Scientist: The target is a NUDIX domain-containing protein from a Nitrososphaerota archaeon.

Target sequence: MARKREYPMLPMVGAGALIYKGNSVLLVKRNNEPNKGKWALPGGVVKVGERVEDAARREVKEEVGLEIRLEGLLDVLDDIHYDGKGRVLYHYVLVSYLASSQGGKVKLNGESEEYEWFSPTEVRSIFATDNTKKVVQRYLDRPR

Starting binder: EDEDEEDEDEEQLQAFFQILLQIFKEEGLSEETLRKIFEAAFASLGQQGKPDLVDEYYRLMMKELNQ

Co-folded model of the target and the binder:
Amino acid sequence: MARKREYPMLPMVGAGALIYKGNSVLLVKRNNEPNKGKWALPGGVVKVGERVEDAARREVKEEVGLEIRLEGLLDVLDDIHYDGKGRVLYHYVLVSYLASSQGGKVKLNGESEEYEWFSPTEVRSIFATDNTKKVVQRYLDRPR
Amino acid sequence: EDEDEEDEDEEQLQAFFQILLQIFKEEGLSEETLRKIFEAAFASLGQQGKPDLVDEYYRLMMKELNQ
């Protein structure tokens, strides 16, 4: 039975990647709530029994068609949305890896209608999720 | 509401807990971040009226943090 998304008993775990190529990072525009219409990292829900890094690679390949090499964890952030009465409407824990593209062209699978390669610094000023902005800032702040 | 729903919820809770602890141990997740994530999840469990599970998982988290 599918996990209830609204008013969940437990957070759902999402895994995704900040994929860089040169001085650019890949974002996709979300088609579904929460955060519909905002730019975000490609990624999706971790399945029961699936390792988080495997989920990240799987979701990236399914969503944007790229093979990636994971280069370490960037951040783990809550994504909590409340209703008008202060109840938790959505709760996700988002696990974000740094990844390099191993080649190929972006090919969307319909879960997102748009993609774009942004400079990391411009992400602060686009219509992106707060967590995306934090993850990209973490990328900018990491030792090289 | 029935047996199947509760079994699925417990399985998802185990998976959630193990995923985050694995990341903490293997990927360098900060203790502060882990505490914040578990505290928010514990609030969600309390909202669903499951305080015994909250206490159980809080104890397990503290055990893993204090190894």
């Amino acid at each position: 039975m599918a996990r209830k998304r609204e008013y969940p008993m437990l957070p759902m775990v999402g895994a995704g990647a900040l994929i860089y190529k040169g001085n650019s990072v890949l974002l996709v525009k979300r088609n579904n709530e929460p955060n519909k219409g905002k730019w975000a990292l490609p990624g999706g829900v971790v399945k029961v029994g699936e390792r988080v890094e495997d989920a990240a690679r799987r979701e990236v390949k399914e969503e944007v068609g790229l093979e990636i090499r994971l280069e370490g964890l960037l951040d783990v952030l809550d994504d909590i949305h409340y209703d008008g009465k202060g109840r938790v409407l959505y709760h996700y824990v988002l696990v974000s890896y740094l990844a390099s593209s191993q080649g190929g062209k972006v090919k969307l699978n319909g879960e997102s209608e748009e993609y774009e390669w942004f400079s990391p610094t411009e992400v602060r000023s686009i219509f992106a999720t707060d967590n995306t902005k934090k993850v990209v800032q973490r990328y900018l702040d990491r030792p090289r | 509401e029935d047996e199947d729903e509760e079994d699925e919820d417990e399985e998802q809770l185990q998976a959630f807990f193990q995923i985050l602890l694995q990341i903490f141990k293997e990927e360098g997740l900060s203790e502060e971040t882990l505490r914040k994530i578990f505290e928010a999840a514990f609030a969600s469990l309390g909202q669903q009226g499951k305080p015994d599970l909250v206490d159980e998982y809080y104890r397990l988290m503290m055990k893993e943090l204090n190894q």

Colleague: Every structure and binding outcome here comes from prediction, not measurement.

Scientist: Is Ile23Leu, in the binder's first helix, harmful or helpful?

Colleague: Helpful, the predictions say, so it carries forward. Ile23 touches the target's Val52 and Val95, while leucine keeps only Val95, and the binder's Gln12 loses its hydrogen bond to target Arg3. Those losses don't explain a gain, though leucine's greater helix propensity may contribute.

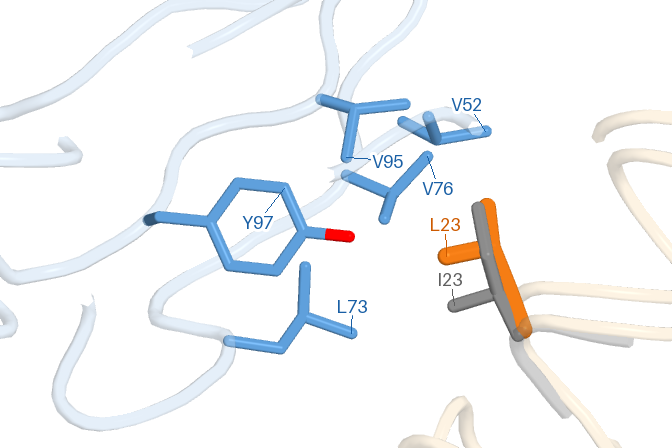
Ile23Leu near target Val52, Leu73 and Val95, with the old side chain gray, the new one orange and target residues blue. These views use one predicted model apiece and draw its polar contacts as dashes; some don't hold up in repeat predictions, and the text doesn't count them.

Scientist: Does Glu6Leu, early in that helix, sacrifice binding strength?

Colleague: No, predicted strength is about the same, and Glu6 stays. Neither side chain touches the target consistently, so the added hydrophobic surface presumably has no partner.

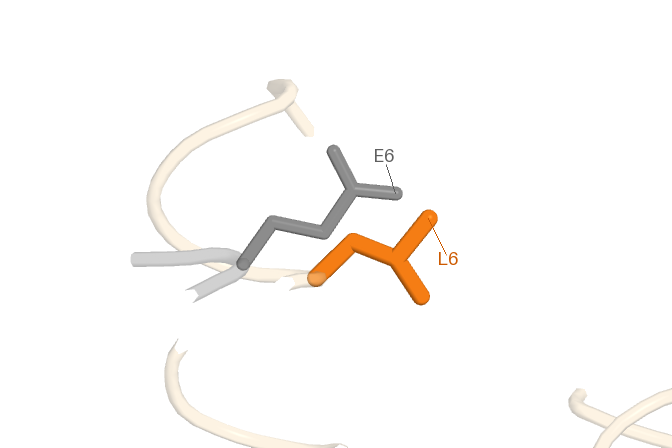
Glu6Leu, with no target residue close enough to draw.

Scientist: Is Ile37Leu, in the second helix, a gain-of-affinity substitution?

Colleague: No, it reduces predicted affinity relative to the best design so far. Both residues lie against the target's Val76 and Val93, so the contacts leave the drop unexplained. Isoleucine's branching may fit those valines better.

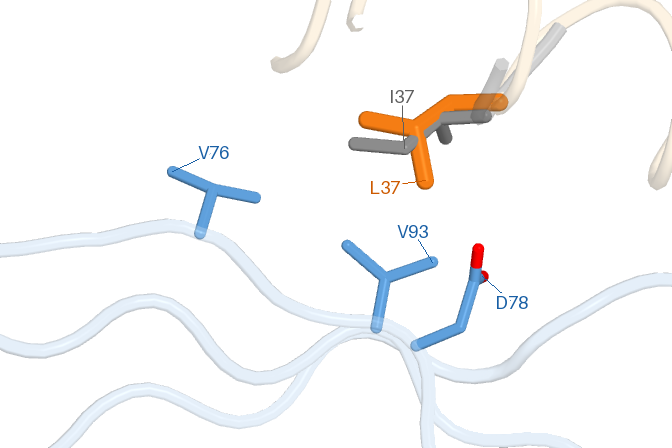
Ile37Leu beside target Val76, Asp78 and Val93.

Scientist: Back in the first helix, is Gln22Ile harmful or helpful?

Colleague: Harmful, going by the model. Gln22 hydrogen-bonds to the target's Glu53, which an isoleucine side chain cannot do. The variant has no reliable bound structure, so I can only infer that isoleucine suits this polar spot poorly.

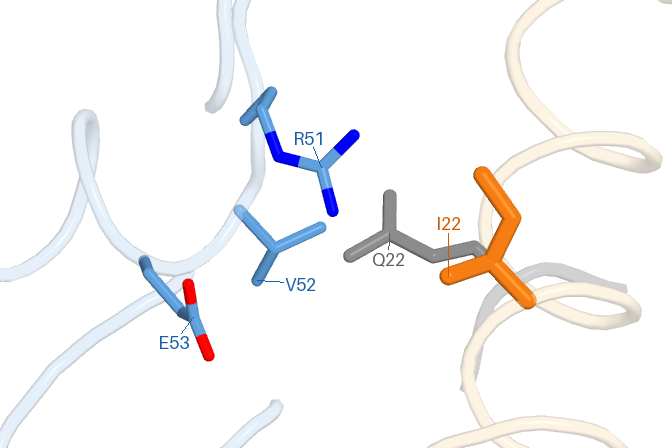
Gln22Ile beside target Arg51, Val52 and Glu53.

Scientist: Does Leu29Phe, in the loop after that helix, sacrifice binding strength?

Colleague: Yes, a great deal of predicted strength is lost. Leu29 rests against the target's Val76, and with phenylalanine the binder cannot be placed confidently. The ring may be too bulky.

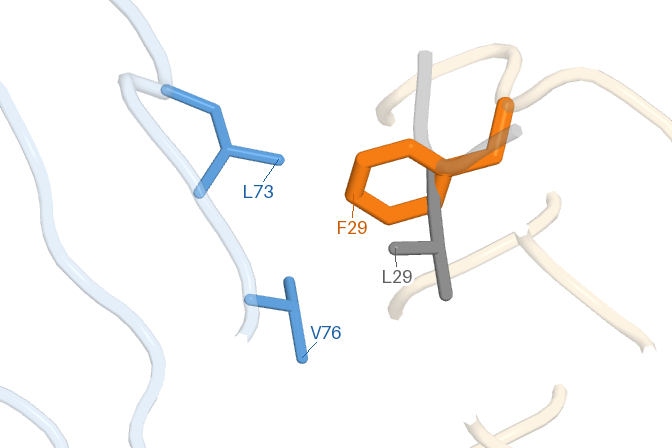
Leu29Phe near target Leu73 and Val76.

Scientist: Is Phe16His, in the first helix, a gain-of-affinity substitution?

Colleague: No, computed affinity falls sharply. Phe16 covers a hydrophobic patch formed by the target's Leu10, Pro11, Val13 and Val93. Histidine's smaller, polar ring probably matches it badly, though the resulting complex is too uncertain to inspect.

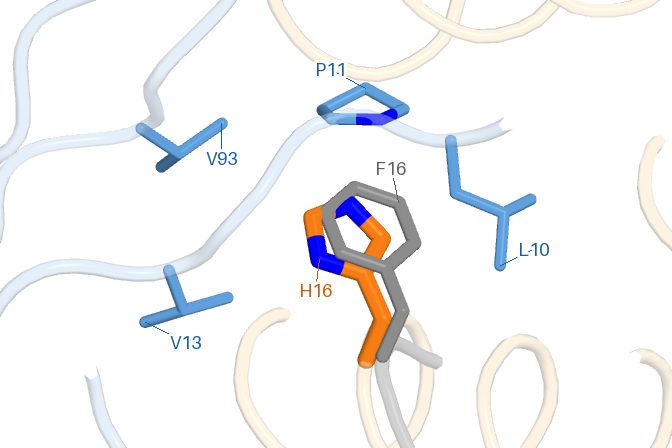
Phe16His beside target Leu10, Pro11, Val13 and Val93.

Scientist: Further along that helix, is Glu26Ile harmful or helpful?

Colleague: Very harmful, in the prediction. Glu26 forms a salt bridge with the target's Arg51, and isoleucine leaves no dependable binding arrangement. This step alone cannot separate losing the charge from adding a branched hydrophobic group.

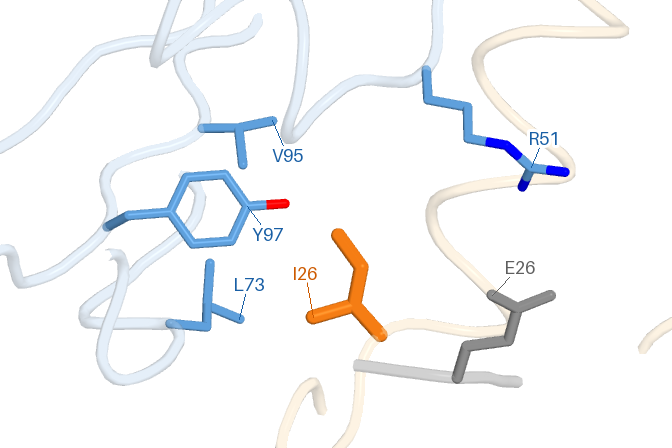
Glu26Ile near target Arg51, Leu73 and Tyr97.

Scientist: Does Glu26Asn sacrifice binding strength?

Colleague: No, modelled strength is roughly preserved, though without a gain Glu26 stays. Asparagine finds no stable partner, so the salt bridge goes, as does the hydrogen bond from binder Gln22 to target Glu53. Both seem dispensable, suggesting that isoleucine's shape or hydrophobicity causes its trouble here.

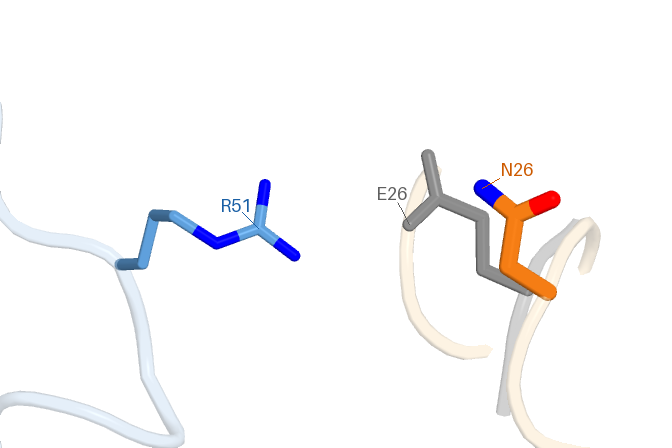
Glu26Asn beside target Arg51.

Scientist: Is Phe16Ser a gain-of-affinity substitution?

Colleague: No, it greatly reduces expected affinity, and where the binder sits becomes unclear. Serine is small and polar, so it probably leaves bare the target patch that phenylalanine covers.

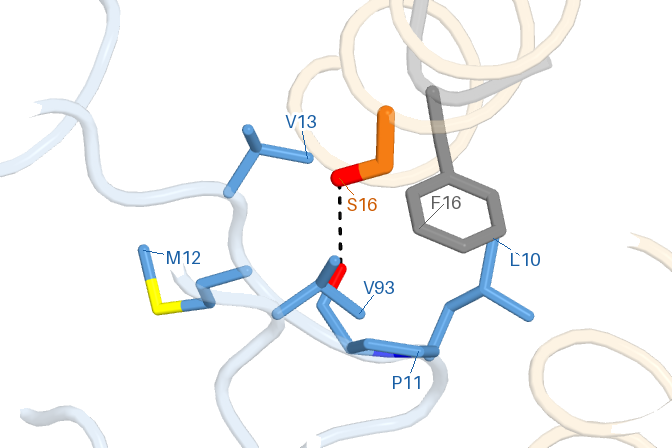
Phe16Ser near target Leu10, Pro11, Val13 and Val93.

Scientist: Is Ser44Thr, in the second helix, harmful or helpful?

Colleague: Very helpful, by the prediction, and it joins Leu23 in the best design so far. Ser44 hydrogen-bonds to the backbone of the target's Met9. Threonine instead bonds to target His91 and nestles against Pro8, while the binder's Lys50 loses touch with Met9. Keeping a hydroxyl while adding a methyl plausibly suits this partly polar, partly hydrophobic site.

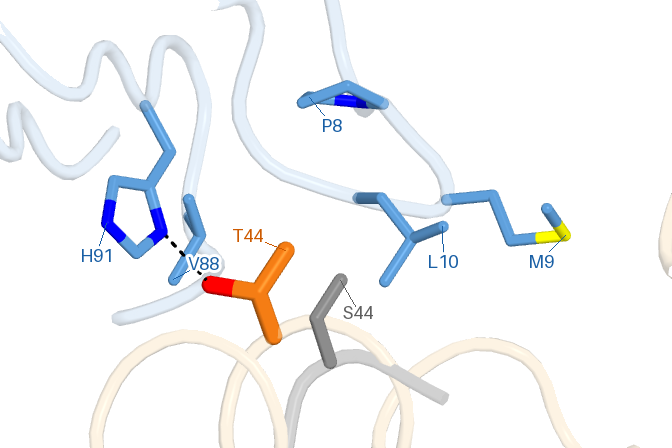
Ser44Thr near target Pro8, Met9 and His91.

Scientist: Does Glu26Tyr sacrifice binding strength?

Colleague: Yes, predicted strength drops steeply. Tyrosine trades the salt bridge for hydrogen bonds to the target's Glu53 and Tyr97, and leans on Leu73 and Tyr97. Elsewhere some contacts form, but binder Phe16 leaves target Val93, and binder Gln22 switches from target Glu53 to the Glu50 backbone. Since asparagine is tolerated here, the large ring may be disturbing the fit despite its new bonds.

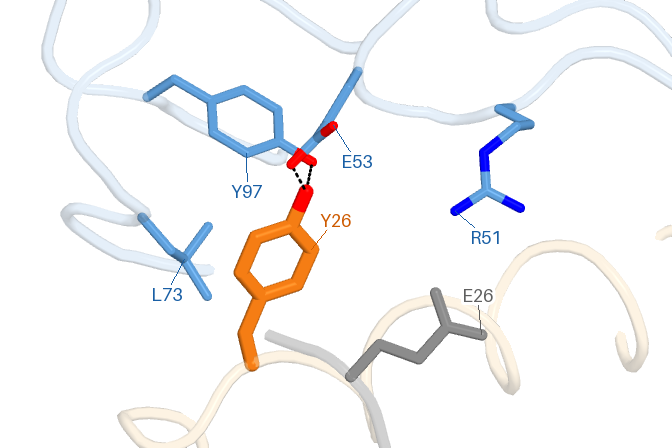
Glu26Tyr among target Arg51, Glu53, Leu73 and Tyr97.

Scientist: Is Glu27Gln, next door, a gain-of-affinity substitution?

Colleague: Yes, predicted affinity improves, and Gln27 is kept alongside Leu23 and Thr44. Glu27 sits near the target's Glu53, negative beside negative. Glutamine keeps the contacts with target Leu73 and Tyr97 and adds hydrogen bonds to Glu53 and Tyr97. Turning repulsion into hydrogen bonding is the likely benefit, although contacts also shift elsewhere, with binder Phe16 leaving target Val93.

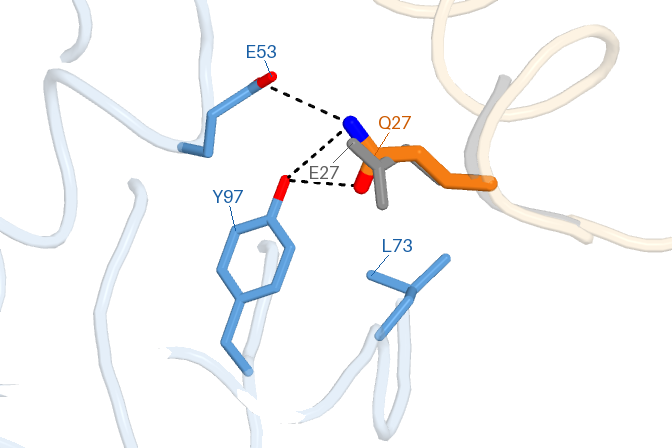
Glu27Gln beside target Glu53, Leu73 and Tyr97.

Scientist: Is Gln22Tyr harmful or helpful?

Colleague: Harmful, as modelled. Tyrosine still hydrogen-bonds to the target's Glu53, adds a bond to Arg51 and touches Val52. Among other shifts, though, binder Ile19 loses target Val52 and binder Glu26 loses its salt bridge. The ring may crowd its neighbors, and like isoleucine it is less flexible and more hydrophobic than glutamine.

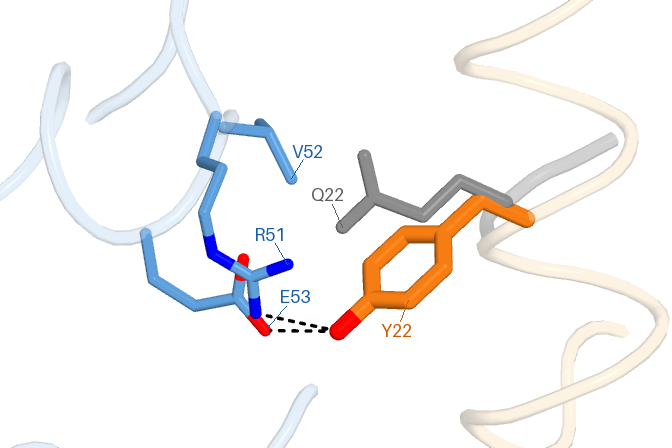
Gln22Tyr beside target Arg51, Val52 and Glu53.

Scientist: Does Leu13Val, in the first helix, sacrifice binding strength?

Colleague: No, computed strength holds about level, and Leu13 stays. Valine still reaches the target's Leu10, so a smaller hydrophobic side chain seems sufficient. Gains and losses elsewhere apparently balance.

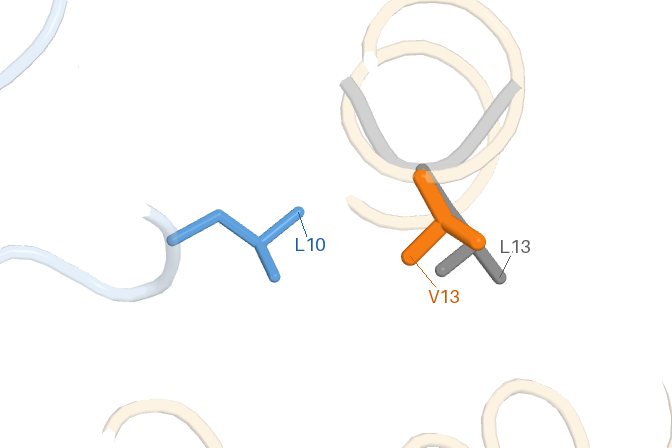
Leu13Val beside target Leu10.

Scientist: Is Phe16Val a gain-of-affinity substitution?

Colleague: No, predicted affinity is much lower. In the best design so far, Phe16 touches the target's Pro11 and Val13. Valine reaches only Val13, and the binder's Gln12 and Leu53 lose target Met9. Taken with histidine and serine, this suggests the site needs size as well as hydrophobicity.

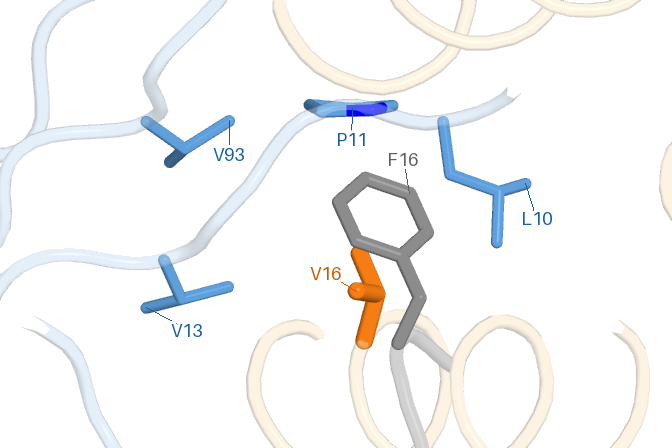
Phe16Val near target Leu10, Pro11, Val13 and Val93.

Scientist: Is Leu29Val harmful or helpful?

Colleague: Neither, the model suggests, so Leu29 stays. Leucine sits against the target's Val76, whereas valine only grazes it and Leu73. This loop position seems to tolerate shrinking much better than enlargement to phenylalanine.

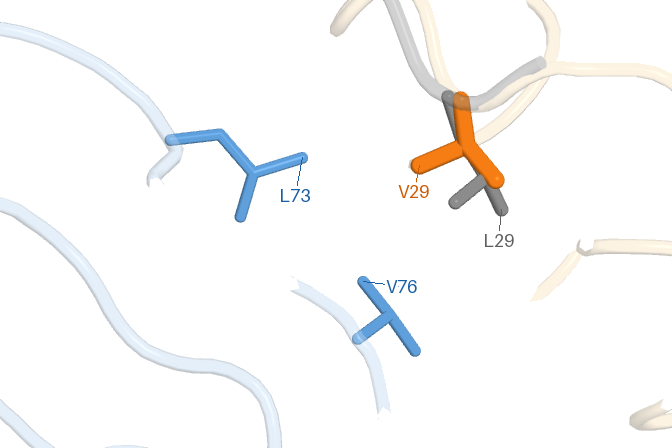
Leu29Val near target Leu73 and Val76.

Scientist: Which design comes out best overall?

Colleague: The one carrying Ile23Leu, Ser44Thr and Glu27Gln. It is predicted to bind far better than the start, with a confidently modelled interface.

Final binder: EDEDEEDEDEEQLQAFFQILLQLFKEQGLSEETLRKIFEAAFATLGQQGKPDLVDEYYRLMMKELNQ

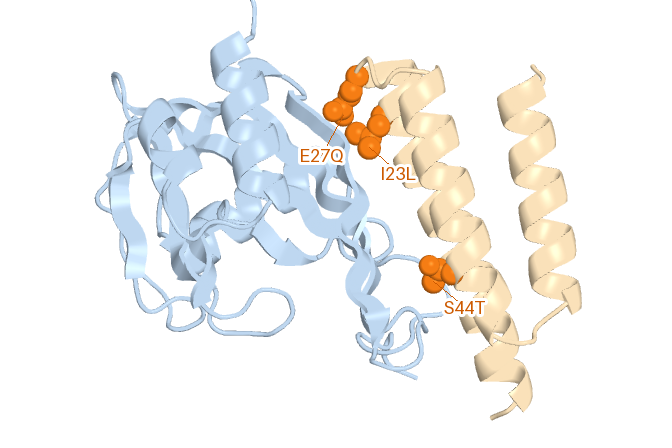
The final complex, with the target pale blue, the binder pale orange and the side chains that differ from the start as orange spheres.

Scientist: So what does this target want from a binder?

Colleague: The predictions favor well-fitted hydrophobic side chains over its nonpolar surface. That means binder Phe16 over target Pro11 and Val13, Leu23 against Leu73 and Val95, and Ile37 against Val76 and Val93. Leucine or valine serves at binder positions 13 and 29.

Around that core, they favor modestly sized polar residues: binder Thr44 by target Pro8 and His91, and binder Gln22 and Gln27 facing target Glu53. Binder position 26 accepts glutamate or asparagine, so its salt bridge looks optional.

They disfavor a smaller or polar residue at binder position 16, leucine at 37, phenylalanine at 29, isoleucine or tyrosine at 22 or 26, and a negative charge at 27. Extra contacts alone, as both tyrosines show, do not ensure stronger predicted binding.